Scientist: A histidine sits in a loop beside a hydrophobic patch on our target, yeast large ribosomal subunit protein bL21m. The binder is a nanobody, and both chains are numbered sequentially, without antibody numbering.

Target: STKAKTTKTDTTPLKLSNELYAIFKIHNRPYLVTEGDRVILPFKLKQAEVGDILNMTDVTTLGSRNYKLVGHPINTSLYTLKATVVGKTKRAFQTREVTKRRNRRVRHAKSKGDLTILRISELSMN

Starting nanobody: EVQLVESGGGVVQPGGSLRLSCAASGFTFPPIEMYWYRQAAGIERELIASISSDGSTYYVDSVKGRFTISRDNSENTMYLQMNSLRAEDTGLYYCASDRRLRENPDLALVYWGQGTLVTVSS

This is the structural model for those sequences.
Amino acid sequence: STKAKTTKTDTTPLKLSNELYAIFKIHNRPYLVTEGDRVILPFKLKQAEVGDILNMTDVTTLGSRNYKLVGHPINTSLYTLKATVVGKTKRAFQTREVTKRRNRRVRHAKSKGDLTILRISELSMN
Amino acid sequence: EVQLVESGGGVVQPGGSLRLSCAASGFTFPPIEMYWYRQAAGIERELIASISSDGSTYYVDSVKGRFTISRDNSENTMYLQMNSLRAEDTGLYYCASDRRLRENPDLALVYWGQGTLVTVSS
Repeated sequence: STKAKTTKTDTTPLKLSNELYAIFKIHNRPYLVTEGDRVILPFKLKQAEVGDILNMTDVTTLGSRNYKLVGHPINTSLYTLKATVVGKTKRAFQTREVTKRRNRRVRHAKSKGDLTILRISELSMN
Repeated sequence: EVQLVESGGGVVQPGGSLRLSCAASGFTFPPIEMYWYRQAAGIERELIASISSDGSTYYVDSVKGRFTISRDNSENTMYLQMNSLRAEDTGLYYCASDRRLRENPDLALVYWGQGTLVTVSS
């Protein structure tokens, strides 16, 4: 480069670590994970099926025992965080709010029906 | 409809070269990031190189200096130039790209090609 500042976060301590964790957000909710963890999302992923692989794009923390990197979010070029969809299932259907509201005919209570189960299949620094 | 089609695989002697291509179609805009993965027999598919829309590249150590990834955004095509091929480079090579989910843009779904076979035999 000539005059452009190529300011890059030093990721060397994390590249040398074999004990990485990540914090990422989905719909502004944080999830702390390590490679191999299961993550249960309380909603359906309409565009994904079992066996599909997802990249996480809103990672706010990558860390190890002695070092962590924080970003808002961290540049996706610095890491690989992949999750594999391993299940799409349902919790028991719940209709409590409909009858509990005593003749509130315009209200339709919807229970949480769908779950998406992910496995963190890869977590590494590039 | 998103499609990724690989080509350019074949049989080559050790020390030889191959150039793989991946044509992407069905994207409204050029993909943000494209990848080459490799799968050897009995091993899980591994990322070997990637390139973003701004030209930034990544290579695993085992292919650095031997493989070069590039892309032509005007034709939505990615290439992998493989030089100094070794027997351990034998495998099925997959093109992949990701696309952010409309309702969950914090997640990007990975789309895969069918793969093209590279065999390096003495």

Colleague: Every structure and binding change here comes from a computational model judging predicted interfaces, not from measurement. Initially, the binder's CDR3 pairs its backbone with target I53, N55 and T57, and reaches that histidine, H27.

Scientist: How does the binder's N104H, L107I variant fare against the starting design, our incumbent?

Colleague: It is predicted to fare about equally. In CDR3, H104 keeps asparagine's hydrogen bond to target H27 and also rests against it. I107 still touches target I26, L54 and M56 but leaves L45. The changes may offset each other, and neither is kept.

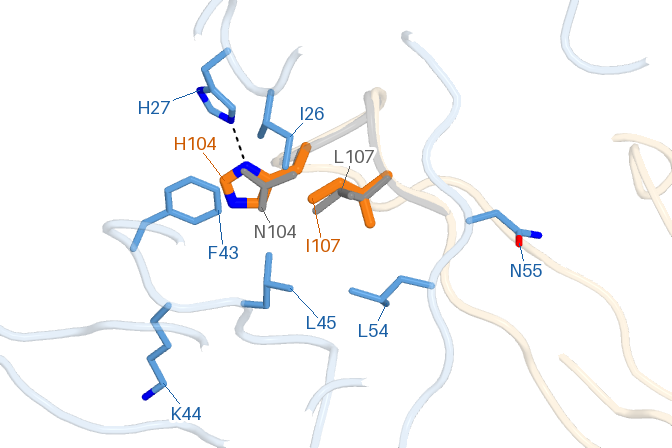
Binder N104H and L107I near target I26, H27 and L45, with old side chains gray, new ones orange and target residues blue. Each close-up shows one of several predicted models, with close polar atoms joined by dashes; the discussion ignores those that don't recur across predictions.

Scientist: Does the D106G, L109K variant bind less well in the model?

Colleague: No, it is expected to bind about as well, so the incumbent stays. Glycine gives up aspartate's contacts with target I26 and H27, but keeps the backbone bonds to T57 and removes a negative charge beside D58. Further along CDR3, lysine trades contact with target L54 for a salt bridge to D52.

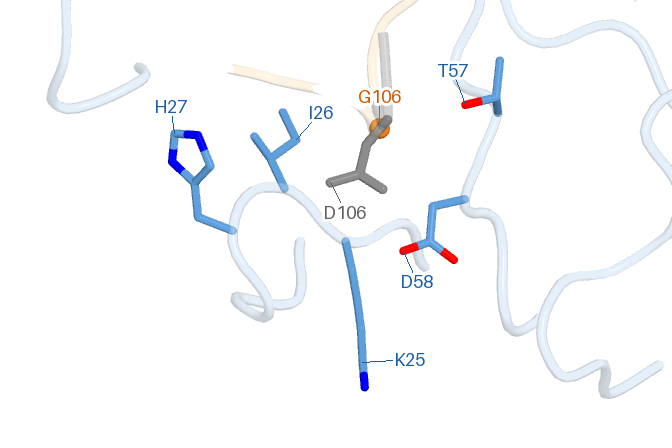
Binder D106G beside target H27, T57 and D58.

Scientist: Is D106G with L107I a predicted gain in affinity?

Colleague: No, computed affinity is essentially unchanged, and neither mutation carries forward. The backbone bonds to target T57 survive, while isoleucine again loses L45. Relief from repulsion at target D58 may balance the lost contacts.

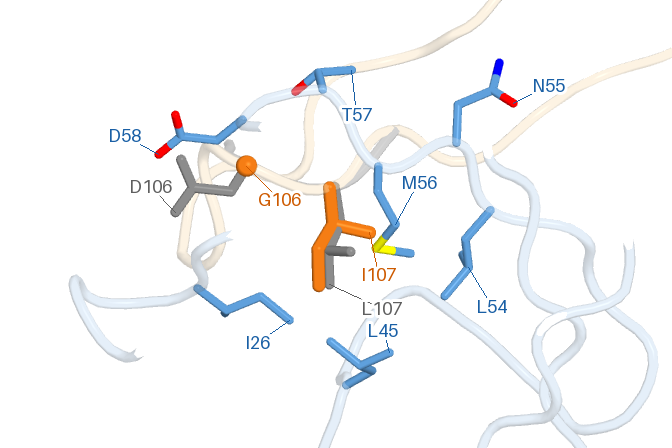
Binder D106G and L107I among target I26, L45, T57 and D58.

Scientist: Should we consider N104Y with L107I a downgrade?

Colleague: No, it is modelled as a lateral move, leaving the incumbent in place. Tyrosine loses the hydrogen bond to target H27 but lies against I26, H27, F43 and L45, so its ring may compensate. Isoleucine retains leucine's partners this time.

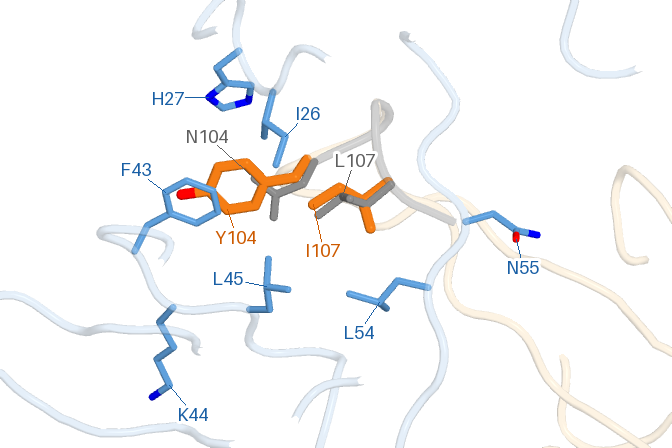
Binder N104Y and L107I beside target I26, H27, F43 and L45.

Scientist: How does R100Q with V110I compare?

Colleague: It is predicted to fare far worse and is dropped. In the incumbent's CDR3, R100 leans on target T57, while V110 meets I53 through both backbone bonding and packing. The variant has no reliably placed structure, so contacts cannot explain the loss.

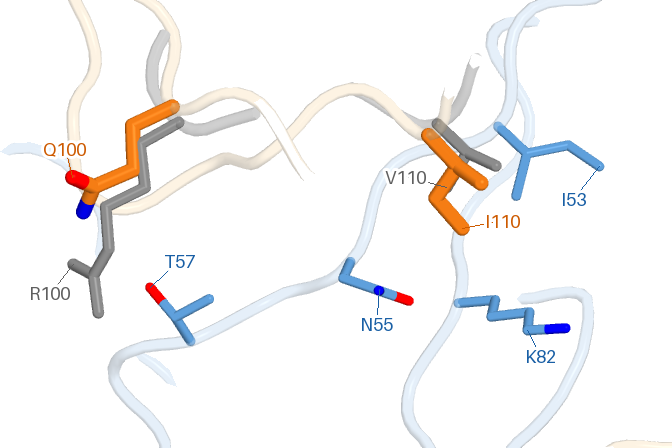
Binder R100Q and V110I with target I53, N55 and T57.

Scientist: Is the L101N, L107F variant expected to bind less well?

Colleague: Yes, far less well by prediction, and it is discarded. Binder L101 normally touches target Q47, and L107 nestles among I26, L45, L54 and M56. Phenylalanine might be too bulky, or asparagine too polar, but the model settles on no trustworthy arrangement to support either idea.

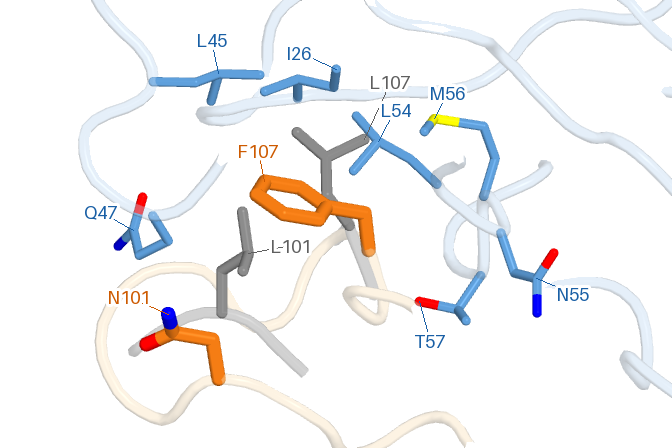
Binder L101N and L107F with target I26, L45, Q47 and M56.

Scientist: Does L109K with V110E raise predicted affinity?

Colleague: Yes, predicted affinity improves slightly, making this the incumbent. K109 keeps leucine's contacts with target D52 and L54 and adds a salt bridge to D52. E110 preserves valine's hold on target I53, adding a hydrogen bond to N55 and a salt bridge to K82. Matching these charges plausibly helps.

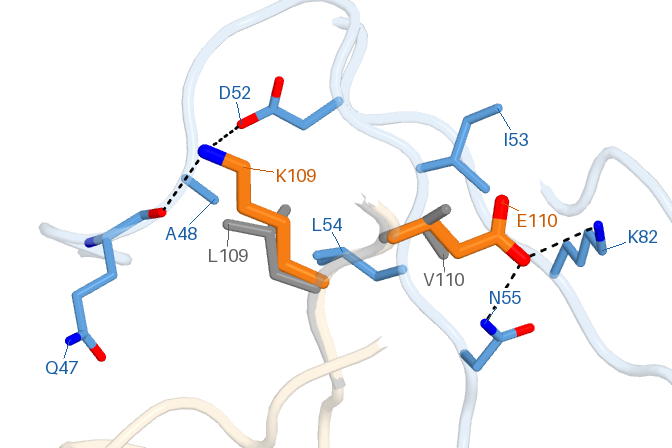
Binder L109K and V110E opposite target D52, I53, N55 and K82.

Scientist: Would D106G with K109L count as a downgrade from that?

Colleague: Probably, the model suggests, so it is set aside. Leucine still touches target D52 and L54 but cannot form the salt bridge, and glycine again sheds aspartate's side-chain contacts. The combined loss may be responsible.

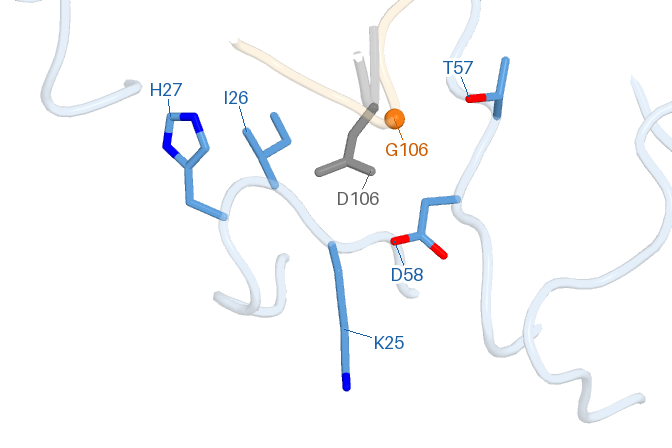
Binder D106G near target I26, H27 and D58.

Scientist: How does the E33N, D106G variant fare?

Colleague: It is predicted to fare far better and becomes the incumbent. In CDR1, E33 has no steady partner, whereas N33 hydrogen-bonds to target T76. G106 keeps the backbone bonds to target T57 without placing a like charge near D58, and binder Y58 gains contact with target N126. Earlier glycine variants show no gain, which hints at N33 or the combination, but neither mutation is tested alone.

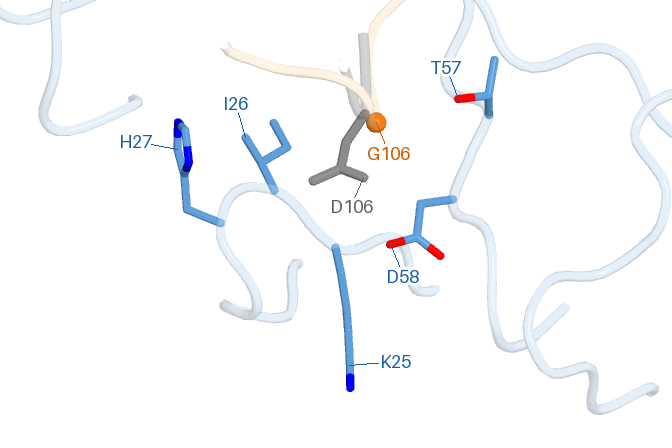
Binder D106G alongside target I26, T57 and D58.

Scientist: Does Y58Q with L101Q weaken modelled binding?

Colleague: Yes, modelled binding is far weaker, so the incumbent stands. In CDR2, Q58 still touches target N126 and adds a hydrogen bond to the S77 backbone. But Q101 only grazes target Q47 and A48, and binder R102 loses its backbone bond to Q47. That stretch of CDR3 may loosen, though losing the tyrosine ring could also matter.

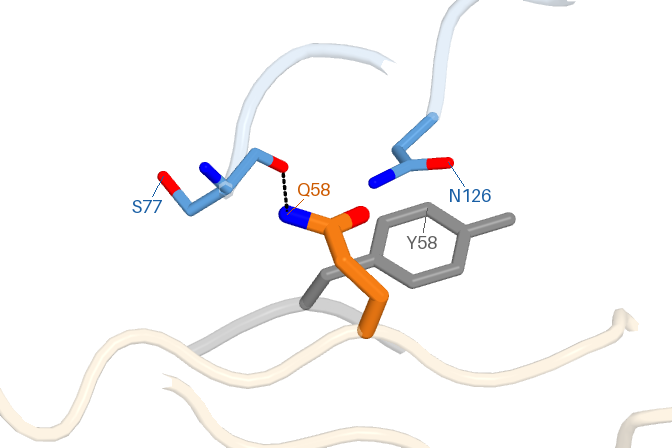
Binder Y58Q beside target S77 and N126.

Scientist: Is E103G with N104H a gain in computed affinity?

Colleague: Yes, computed affinity improves, and both mutations join the incumbent. G103 gives up a salt bridge to target K46 and a backbone bond to Q47. H104 keeps asparagine's hydrogen bond to target H27 and extends its packing from L45 to H27 and F43, while binder L101 gains target L45. Since N104H is neutral in its earlier pairing, glycine's flexibility may help the ring settle.

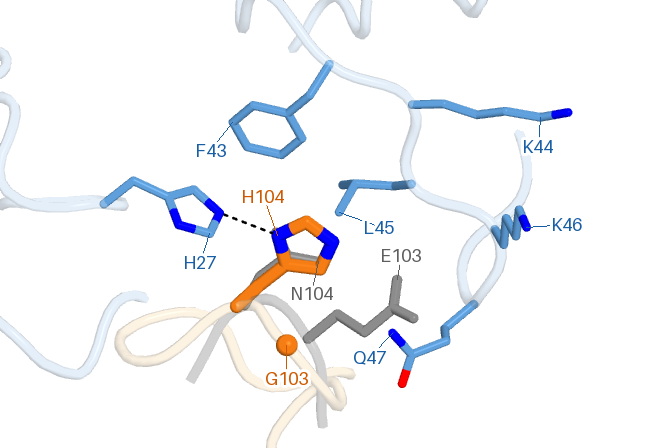
Binder E103G and N104H near target H27, F43, L45 and K46.

Scientist: Should H104Y with K109I be considered a downgrade?

Colleague: Yes, a large predicted downgrade, and it is not kept. Tyrosine retains the ring contacts but hydrogen-bonds to the target's K44 backbone instead of H27. Isoleucine adds contact with target A48 but forfeits the D52 salt bridge. Either polar loss could contribute.

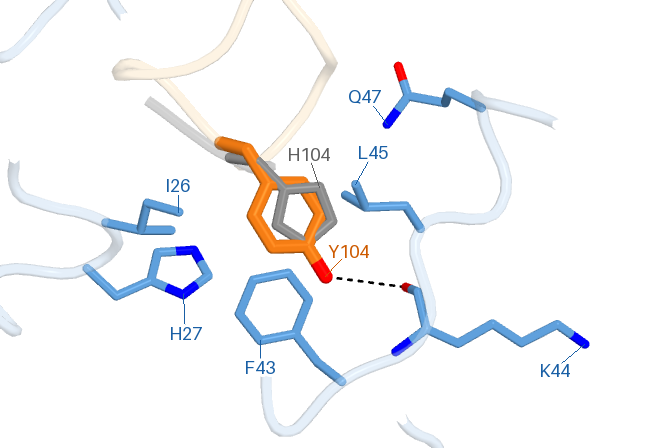
Binder H104Y beside target H27, F43, K44 and L45.

Scientist: How does S52T with L107I compare with the incumbent?

Colleague: It fares about equally in the prediction, so neither is adopted. In CDR2, serine just brushes target T76, whereas threonine rests on S77. I107 exchanges target L45 for L54 while keeping I26 and M56, apparently an even trade.

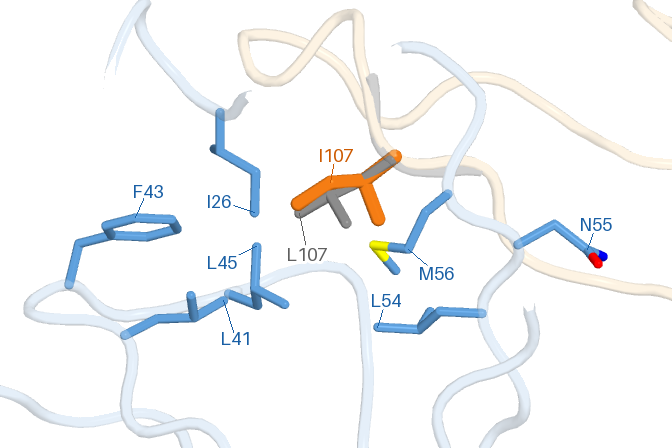
Binder L107I among target I26, L45, L54 and M56.

Scientist: Is the H104N, L107I variant predicted to bind less well?

Colleague: Yes, predicted binding is far weaker, and the incumbent holds. Binder H104 and L107 normally cover target H27 and the adjoining hydrophobic patch, but this variant cannot be placed with confidence. Both replacement residues are tolerated in earlier designs, so the size of the loss is unexplained.

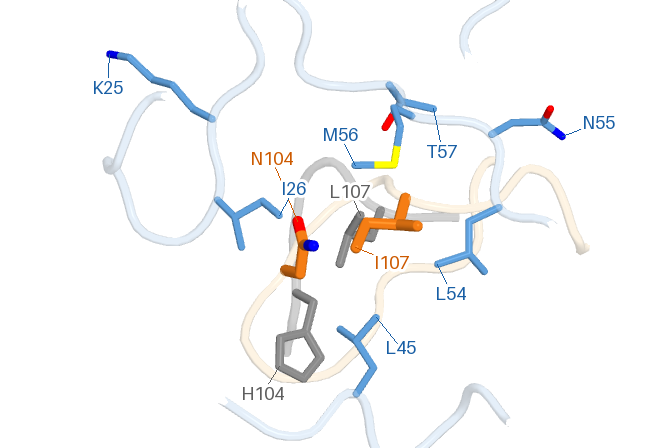
Binder H104N and L107I with target I26, L45 and M56.

Scientist: Does H104F with E110V increase expected affinity?

Colleague: No, expected affinity is about unchanged, and neither is kept. Phenylalanine lies against target H27, F43 and L45 without histidine's hydrogen bond. Valine keeps target I53 but loses glutamate's links to N55 and K82. Binder Y35 gains a bond to target N55, perhaps compensating, although binder N33 loses its bond to T76.

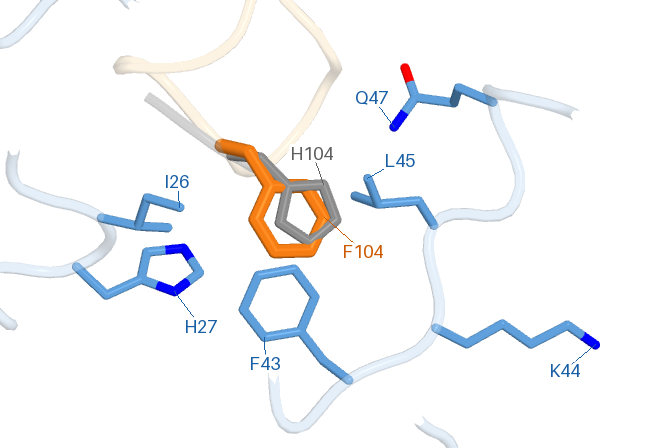
Binder H104F beside target H27, F43 and L45.

Scientist: Which design is best overall?

Colleague: The one carrying E33N, E103G, N104H, D106G, L109K and V110E. It is predicted to bind far better than the start, with a confidently modelled interface.

Its sequence: EVQLVESGGGVVQPGGSLRLSCAASGFTFPPINMYWYRQAAGIERELIASISSDGSTYYVDSVKGRFTISRDNSENTMYLQMNSLRAEDTGLYYCASDRRLRGHPGLAKEYWGQGTLVTVSS

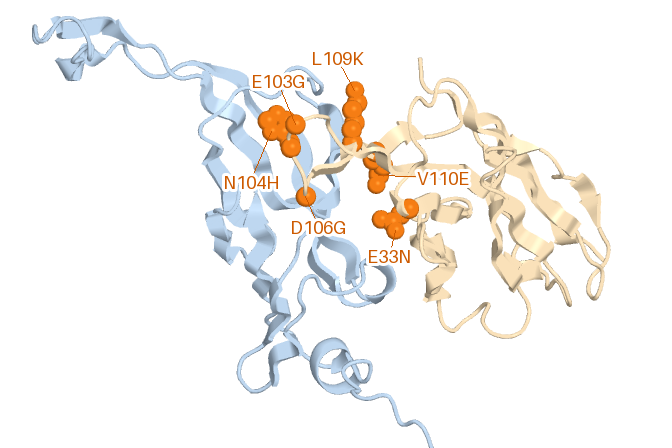
The final complex, with the target pale blue, the binder pale orange and side chains that differ from the start as orange spheres.

Scientist: What does this target want from a binder?

Colleague: The predictions favor a CDR3 whose backbone at 106, 108 and 110 pairs with target T57, N55 and I53. Around that, they favor leucine at binder 101 against target L45 and Q47, leucine or often isoleucine at 107 in the hydrophobic patch, and histidine or perhaps phenylalanine at 104 against H27 and F43. Lysine at binder 109 suits target D52, while glutamate at 110 suits K82 but appears replaceable. Glycines at binder 103 and 106, and asparagine at 33 near target T76, accompany the clearest gains.

The predictions disfavor variants with polar residues at binder 101, phenylalanine at 107, a hydrophobic replacement for K109, R100Q with V110I, or H104N with L107I. Because the mutations come in pairs, each preference may depend on its partner.